Target, a YbgC/FadM family acyl-CoA thioesterase from Betaproteobacteria: MQPAFHWPVRVYWEDTDAGGIVFYANYLKFFERARTEWLRSLGLSQRALRDASGGMFVVADSHVKYHRAARLDDLLVVTAQLKEVGQASMTILQQTLLKSEQISTLPAELLCDGSIRIGWVDGATLKPAKIPKNILEALQ

Starting nanobody (VHH), numbered sequentially along the chain: QLQLVESGGGLVQAGGSMRLSCAASRNIDYVEMGWHRQAPGKQRELVAKIFMGYIIYADSVKGRFTISRDNTKNTVYLQMNSLKVEDTAVYYCAALDIPRWETYWGQGTQVTVSS

Predicted structure:
């Protein structure tokens, strides 16, 4: 597998519920931010890809396990690691980690992990289509 | 691939002040910057680190040391006030490139606090 991409996320008030912890569904938004920045780091702007190709990535499957809660003001590190690449879809392993207050090469604590499968679709019909070659080339 | 160069170390009397600088060879926007130190016969320990408003200090330096950064100059600073003999150490600039999760170290600069 390729090395994981990492992206910092600060927990804001809007991310939390009345109990003062991150509402579980918002971890999917954190995963999405990391995937967006991962693609950007490879030179892939999703707006430009949509404009040029008429297609886009959509999430086809999500499997998520929640271990511990994040709280307001926490600094998180969200990972994205390419596991598998097919002609029309790819599987990305993702984690949300709580950043340690100590300098360490180890993440402090795993809060949430998931297996996310995204697929390429035609933007007008939303039917599956082959991932453009330039995207596949950037992933190598 | 990130180069770090420390400067500003030297000899200072107890109670004095000193500022260390660390210049990075490229953009540090998504790089956690920090300072560690290693006294003779001791293990390297965290002094301070800074990333996106997240600042951590070791208990032994809180209130005396201030870490700051200037992203336009790709430089991080450590202002050290009220220096004590026990602050004597080699001070190392450290960088964690968050997206790649890669750690880089400078060569270190000696700080000697005399009584």
């Amino acid at each position: 597998m390729q090395p994981a991409f990492h992206w910092p996320v600060r927990v804001y008030w809007e991310d939390t519920d009345a109990g003062g912890i991150v509402f579980y569904a918002n971890y999917l938004k954190f995963f999405e931010r990391a995937r967006t920045e991962w693609l950007r780091s490879l030179g892939l702007s999703q707006r430009a890809l949509r404009d040029a190709s008429g297609g886009m990535f959509v999430v086809a499957d999500s499997h998520v396990k929640y271990h511990r809660a994040a709280r307001l003001d926490d600094l998180l590190v969200v990972t994205a690691q390419l596991k598998e690449v097919g002609q029309a879809s790819m599987t990305i392993l993702q984690q949300t980690l709580l950043k340690s207050e100590q300098i360490s090469t180890l993440p402090a604590e795993l809060l949430c992990d998931g297996s996310i499968r995204i697929g390429w679709v035609d933007g007008a019909t939303l039917k599956p289509a082959k991932i453009p070659k330039n995207i596949l080339e950037a992933l190598q | 691939q990130l180069q770090l160069v420390e400067s500003g170390g030297g000899l200072v009397q107890a109670g004095g002040s000193m500022r260390l600088s660390c210049a990075a060879s490229r953009n540090i926007d998504y790089v956690e910057m920090g300072w560690h130190r290693q006294a003779p016969g001791k293990q390297r320990e965290l002094v301070a680190k800074i990333f996106m408003g997240y600042i951590i200090y070791a208990d032994s330096v809180k209130g005396r040391f201030t870490i700051s950064r200037d992203n336009t100059k790709n430089t991080v600073y450590l202002q050290m006030n009220s220096l004590k003999v026990e602050d004597t150490a080699v001070y190392y600039c450290a960088a964690l490139d968050i997206p790649r999760w890669e750690t880089y170290w400078g060569q270190g600069t000696q700080v000697t606090v005399s009584s």

All structures and binding outcomes here are computed predictions, with no experiment behind them.

## Trial 1: G53→A

The starting design serves as the first reference. In its CDR2, G53 only grazes target R10, and the replacement gives this position a methyl group. The G53→A change seems to do nothing for predicted binding, so it is not carried forward.

A53 makes no lasting contact with the target, and the binder shifts its pose. Binder E32 and A94 now lie against target I103, and binder K49 hydrogen-bonds to the backbone of target E101. In exchange, binder M52 loses its contact with target P8 and its backbone hydrogen bond to target R10, while binder Y54 leaves target E101. These gains and losses may roughly cancel.

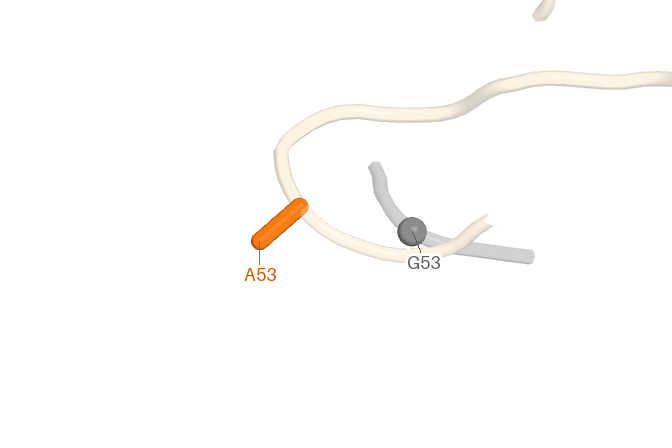
The G53→A site, with the old residue in gray and the new side chain in orange; target residues, blue in close-ups, are too distant to be drawn here. These views use one predicted model apiece and draw its polar contacts as dashes; the text goes by what most predictions agree on, which may be fewer bonds.

## Trial 2: F51→T

Binder F51, in CDR2, rests its ring against target P8 and L75. Threonine is smaller and partly polar. Variant F51→T is predicted to behave as a severely compromised binder, and the reference keeps F51.

No reliable bound arrangement emerges for the variant. Proline and leucine offer a nonpolar surface, and threonine probably cannot cover it as a flat phenyl ring does.

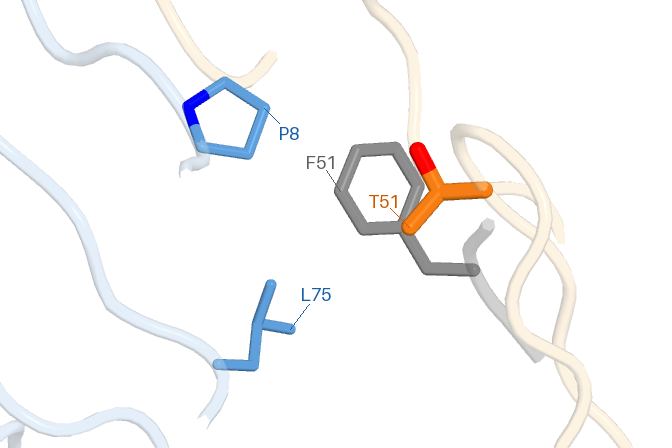
F51→T beside target P8 and L75.

## Trial 3: P99→N

In CDR3, binder P99 touches target F5 and shares a backbone-to-backbone hydrogen bond with target H6. In the P99→N variant, the binder's predicted hold on the target is far weaker. P99 stays.

The variant cannot be placed on the target with confidence. Proline's ring restricts the backbone, so it may hold the loop in position to pair with the target strand while giving F5 a nonpolar partner. The more flexible, polar asparagine would do both jobs less well.

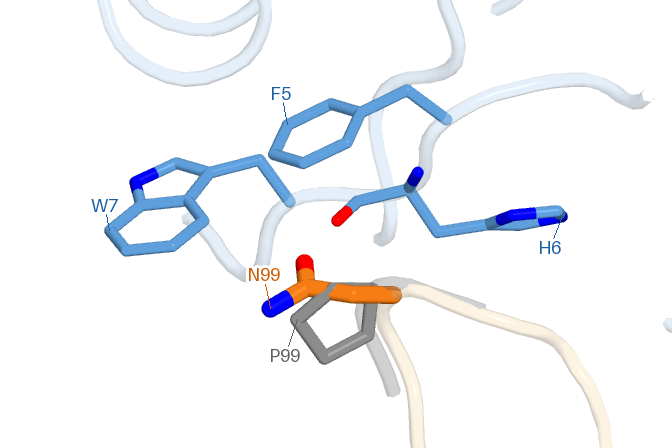
P99→N laid onto the reference pose, with target F5, H6 and W7.

## Trial 4: W101→F

Binder W101, also in CDR3, lies against target H6 and V77. Phenylalanine keeps the position aromatic with one ring in place of two. With W101→F, the modelled complex seems much more loosely bound, and the replacement is dropped.

The prediction gives no dependable pose from which to read contacts. Aromatic character alone appears insufficient, perhaps because the site needs the breadth of tryptophan's indole.

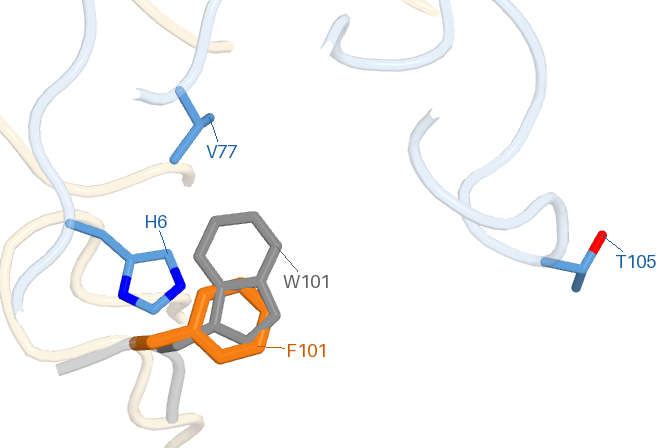
W101→F with target H6, V77 and T105.

## Trial 5: Y30→L

Binder Y30, in CDR1, contacts target W7. The replacement trades its phenol ring for a smaller, branched hydrocarbon. With Y30→L, the binder is predicted to bind the target more tightly, and this variant becomes the reference.

L30 keeps the contact with target W7 and also reaches P8. Leucine may fit the contour of these adjacent residues better than a rigid ring, extending the nonpolar contact along the strand.

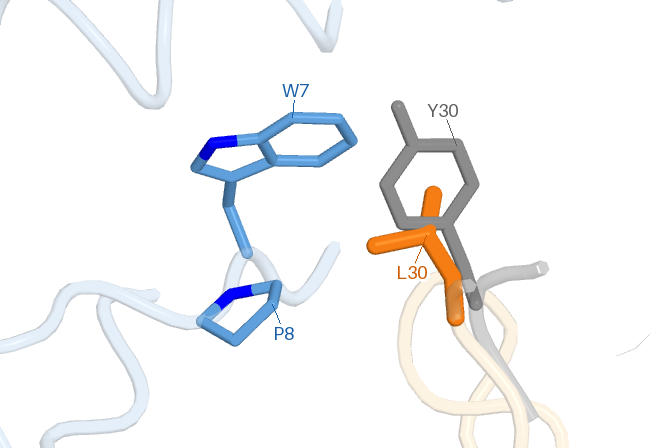
Y30→L next to target W7 and P8.

## Trial 6: W101→Y

On the reference that now carries L30, tyrosine replaces binder W101, the CDR3 partner of target H6 and V77. The W101→Y change seems to hurt predicted binding, so tryptophan is retained.

Y101 touches target H6 but no longer V77. As with phenylalanine, a single ring probably fills this site less well than the indole, though the missing contact need not be the cause in itself.

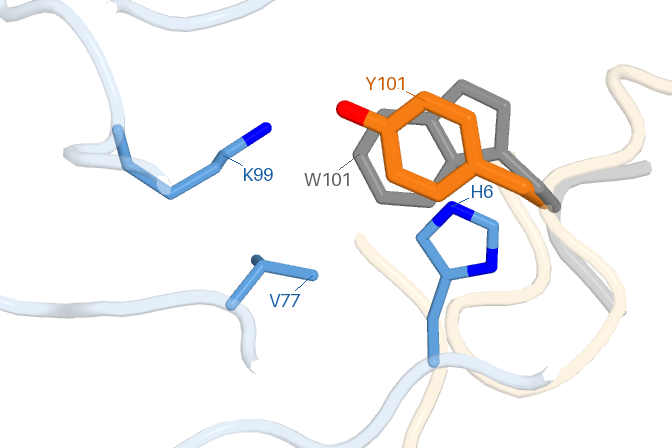
W101→Y with target H6, V77 and K99.

## Trial 7: I98→L

Binder I98, in CDR3, sits against target H6 and P8. Leucine has the same atoms but branches one carbon farther from the backbone. Variant I98→L is modelled as a much poorer binder and is set aside.

L98 retains target P8 and loses H6. Because the two side chains are similarly hydrophobic, shape is the likely issue. Isoleucine's branch near the backbone may both meet H6 and steady the loop.

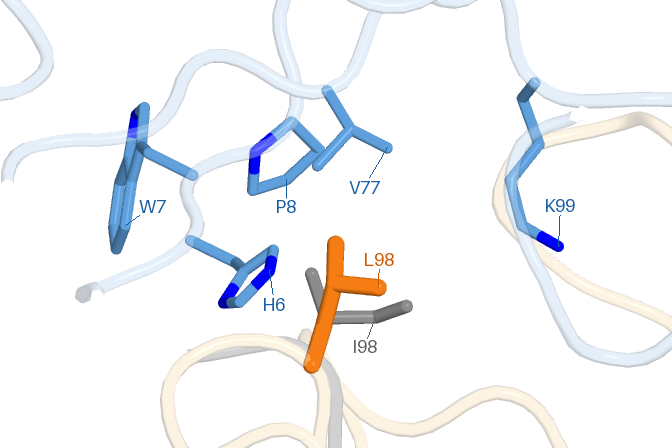
I98→L among target H6, W7, P8, V77 and K99.

## Trial 8: I98→E

This replacement puts a negatively charged glutamate where binder I98 meets target H6 and P8, with target K99 nearby. In the I98→E variant, the computed hold on the target is much weaker. The reference keeps I98.

No trustworthy pose is found. A carboxylate is costly to remove from water, and the nearby lysine apparently does not compensate. Together with the leucine result, this suggests that the position needs both nonpolar character and a particular shape.

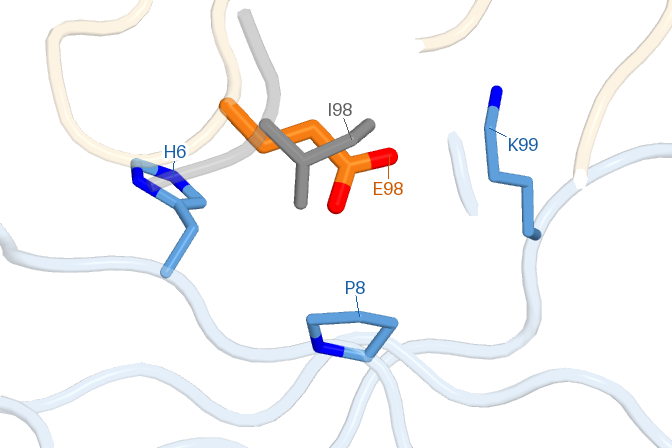
I98→E laid onto the reference pose, with target H6, P8 and K99.

## Trial 9: I56→T

In the reference, binder I56 of CDR2 leans on E101 and I103 in a target loop. Threonine keeps the branching but is shorter and carries a hydroxyl. With I56→T, the predicted complex seems more tightly bound, and T56 joins L30 in the reference.

T56 hydrogen-bonds to the backbone of target E101. Elsewhere, binder K49 gains a hydrogen bond to the backbone of target Q102, binder M52 reaches target L75, and binder P99 adds a backbone hydrogen bond to target H6. Binder Y54 loses contact with target E101. A more polar residue may suit the edge of this loop better than isoleucine, but the gain cannot be assigned to any one contact.

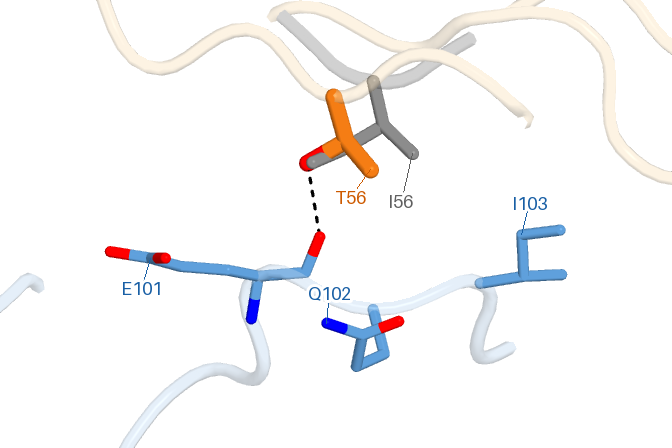
I56→T beside target E101, Q102 and I103.

## Trial 10: F51→Y

Tyrosine adds a hydroxyl to the ring of binder F51, which covers target P8 and L75. With F51→Y, the binder is expected to bind the target far less tightly, so F51 remains.

The variant has no convincing bound pose, although the ring is preserved. There may be no room for the hydroxyl, or it may be buried without a hydrogen-bonding partner.

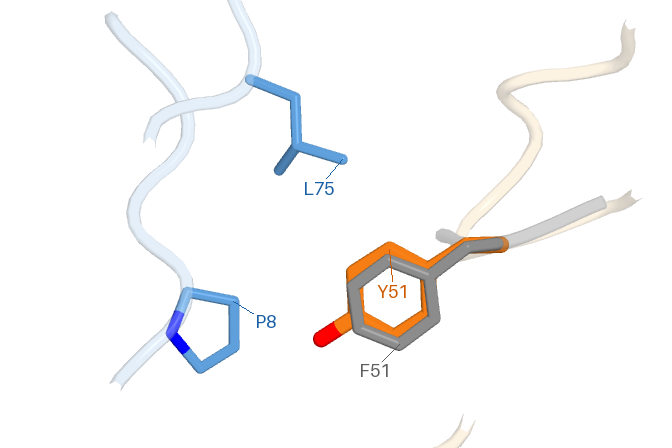
F51→Y with target P8 and L75.

## Trial 11: Y54→R

In the current reference, binder Y54 of CDR2 touches target R10, D73, D74 and L75. It also hydrogen-bonds to R10 and to the backbones of D73 and D74. The Y54→R change seems to leave predicted binding about where it is, and the reference keeps tyrosine.

R54 preserves the hydrogen bond to the backbone of target D73 and forms a salt bridge with target E101. However, it gives up tyrosine's packing and brings a positive charge close to target R10. Binder P99 also loses its extra hydrogen bond to target H6. The salt bridge plausibly offsets these costs without exceeding them.

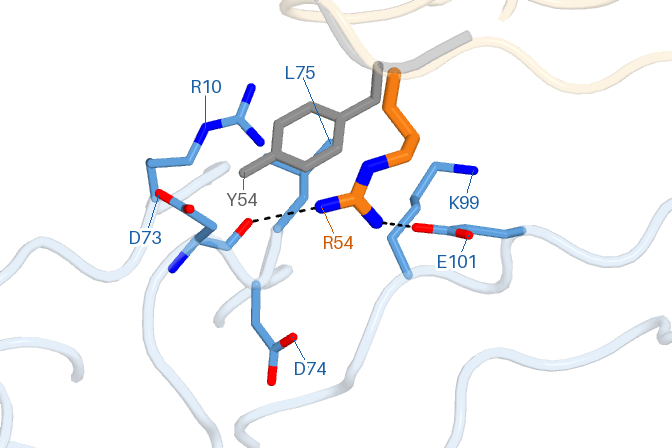
Y54→R among target R10, D73, D74, L75, K99 and E101.

## Trial 12: T56→Y

Binder T56 hydrogen-bonds to the backbone of target E101. Tyrosine carries its hydroxyl much farther out, on an aromatic ring. Variant T56→Y is predicted to behave as an improved binder, and the reference now carries L30 and Y56.

Y56 itself has no persistent contact with the target. Binder L46, in the framework, gains a contact with target S104, and binder Y54 gains one with target S100, while binder P99 loses its extra hydrogen bond to target H6. The contacts do not clearly explain the improvement, which may come indirectly from how the binder sits against the target loop. Threonine's hydrogen bond is evidently dispensable.

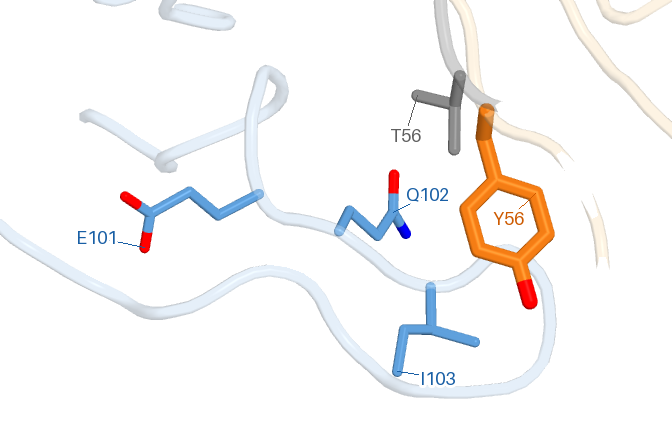
T56→Y near target E101, Q102 and I103.

## Trial 13: F51→P

Proline takes the place of binder F51, the CDR2 residue facing target P8 and L75. In the F51→P variant, the modelled hold on the target is far weaker, and the reference is unchanged.

Where the variant would sit is uncertain. Proline removes the aromatic surface and a backbone NH, and may distort the start of CDR2. With threonine and tyrosine also faring badly, the site seems to require a closely fitted, wholly nonpolar aromatic ring.

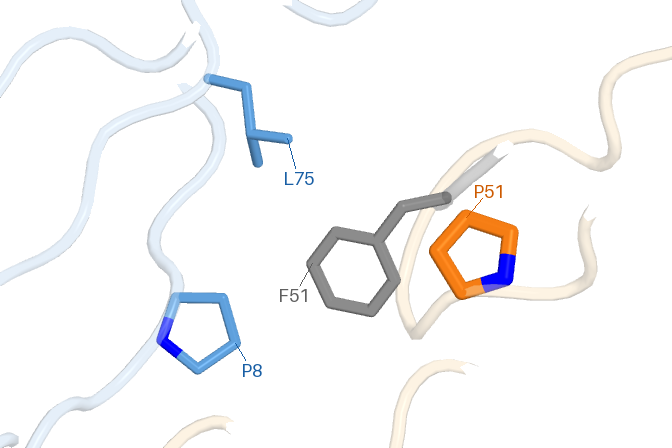
F51→P next to target P8 and L75.

## Trial 14: W101→Y with Y56 present

Tyrosine again replaces binder W101, this time in the reference carrying both L30 and Y56, where the tryptophan still contacts target H6 and V77. With W101→Y, the computed complex seems much more loosely bound. W101 is kept.

Here Y101 touches both H6 and V77. Binder Y54 moves from target S100 to E101, and binder Y56 picks up target Q102. Binder L46 loses target S104, and binder M52 loses target L75. Tyrosine thus falls short whether or not it reaches V77, which suggests that the indole's size and fit matter more than simply touching the same partners.

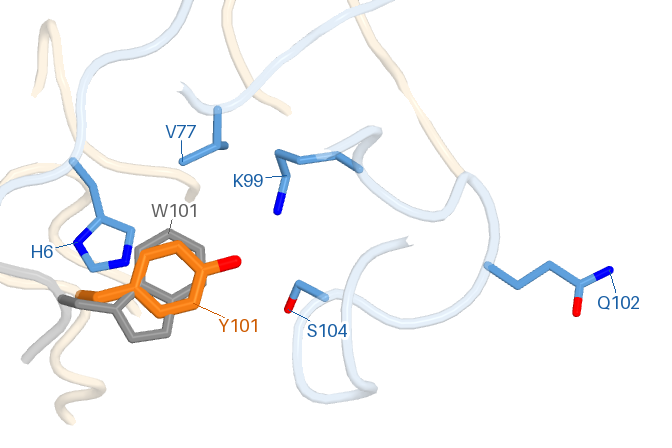
W101→Y with target H6, V77, K99, Q102 and S104.

## Trial 15: E32→Q

Binder E32, in CDR1, forms a salt bridge with target K99. Glutamine has nearly the same shape but no charge. With E32→Q, the binder is predicted to bind the target much less tightly, so E32 stays.

The prediction settles on no reliable pose, and the missing charge is the likely cause. Target K99 also lies close to binder K49, so E32 may both attract the target lysine and ease the repulsion between the two positive groups.

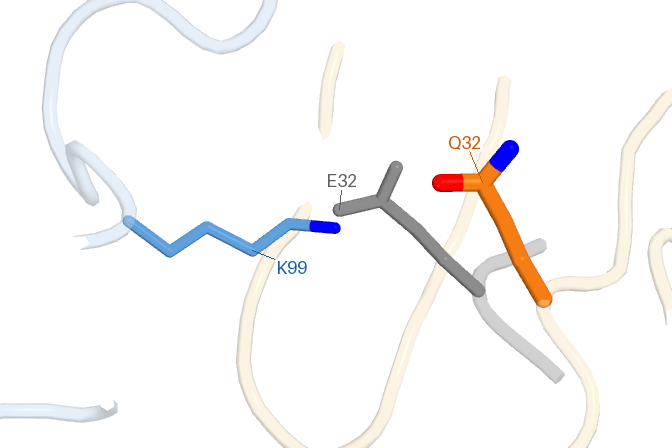
E32→Q beside target K99.

## The resulting design

The best design overall is the variant from trial 12, Y30→L/I56→Y relative to the start, with position 56 passing through threonine. Its predicted binding is far better than that of the starting design, and its interface is modelled with confidence.

Final sequence: QLQLVESGGGLVQAGGSMRLSCAASRNIDLVEMGWHRQAPGKQRELVAKIFMGYIYYADSVKGRFTISRDNTKNTVYLQMNSLKVEDTAVYYCAALDIPRWETYWGQGTQVTVSS

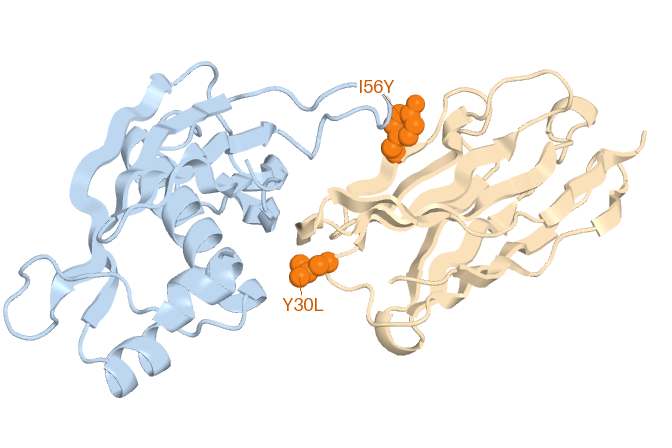
The whole final complex, with the target in pale blue, the binder in pale orange and the side chains of Y30→L/I56→Y as orange spheres.

## What this target wants from a binder

The predictions favor closely fitted nonpolar side chains along the target strand from F5 to P8 and on neighboring L75 and V77. In CDR3, that means isoleucine at 98 against target H6, proline at 99 against F5 with its backbone bonded to H6, and tryptophan at 101 across H6 and V77. Binder position 51 favors phenylalanine over target P8 and L75, and position 30 does better with leucine than tyrosine beside target W7 and P8. A negative charge at binder position 32, paired with target K99, appears just as important.

There is more freedom in CDR2 beyond F51. Alanine at 53 and arginine at 54 are tolerated without predicted benefit. At 56, tyrosine ranks above threonine and threonine above isoleucine, even though tyrosine makes no steady contact of its own.

The predictions argue against neutralizing binder E32, shrinking W101, replacing P99 with a flexible polar residue, or altering the shape or polarity of F51 and I98. In this core, even replacements that look conservative, such as F51→Y, I98→L and W101→F, carry a large predicted cost.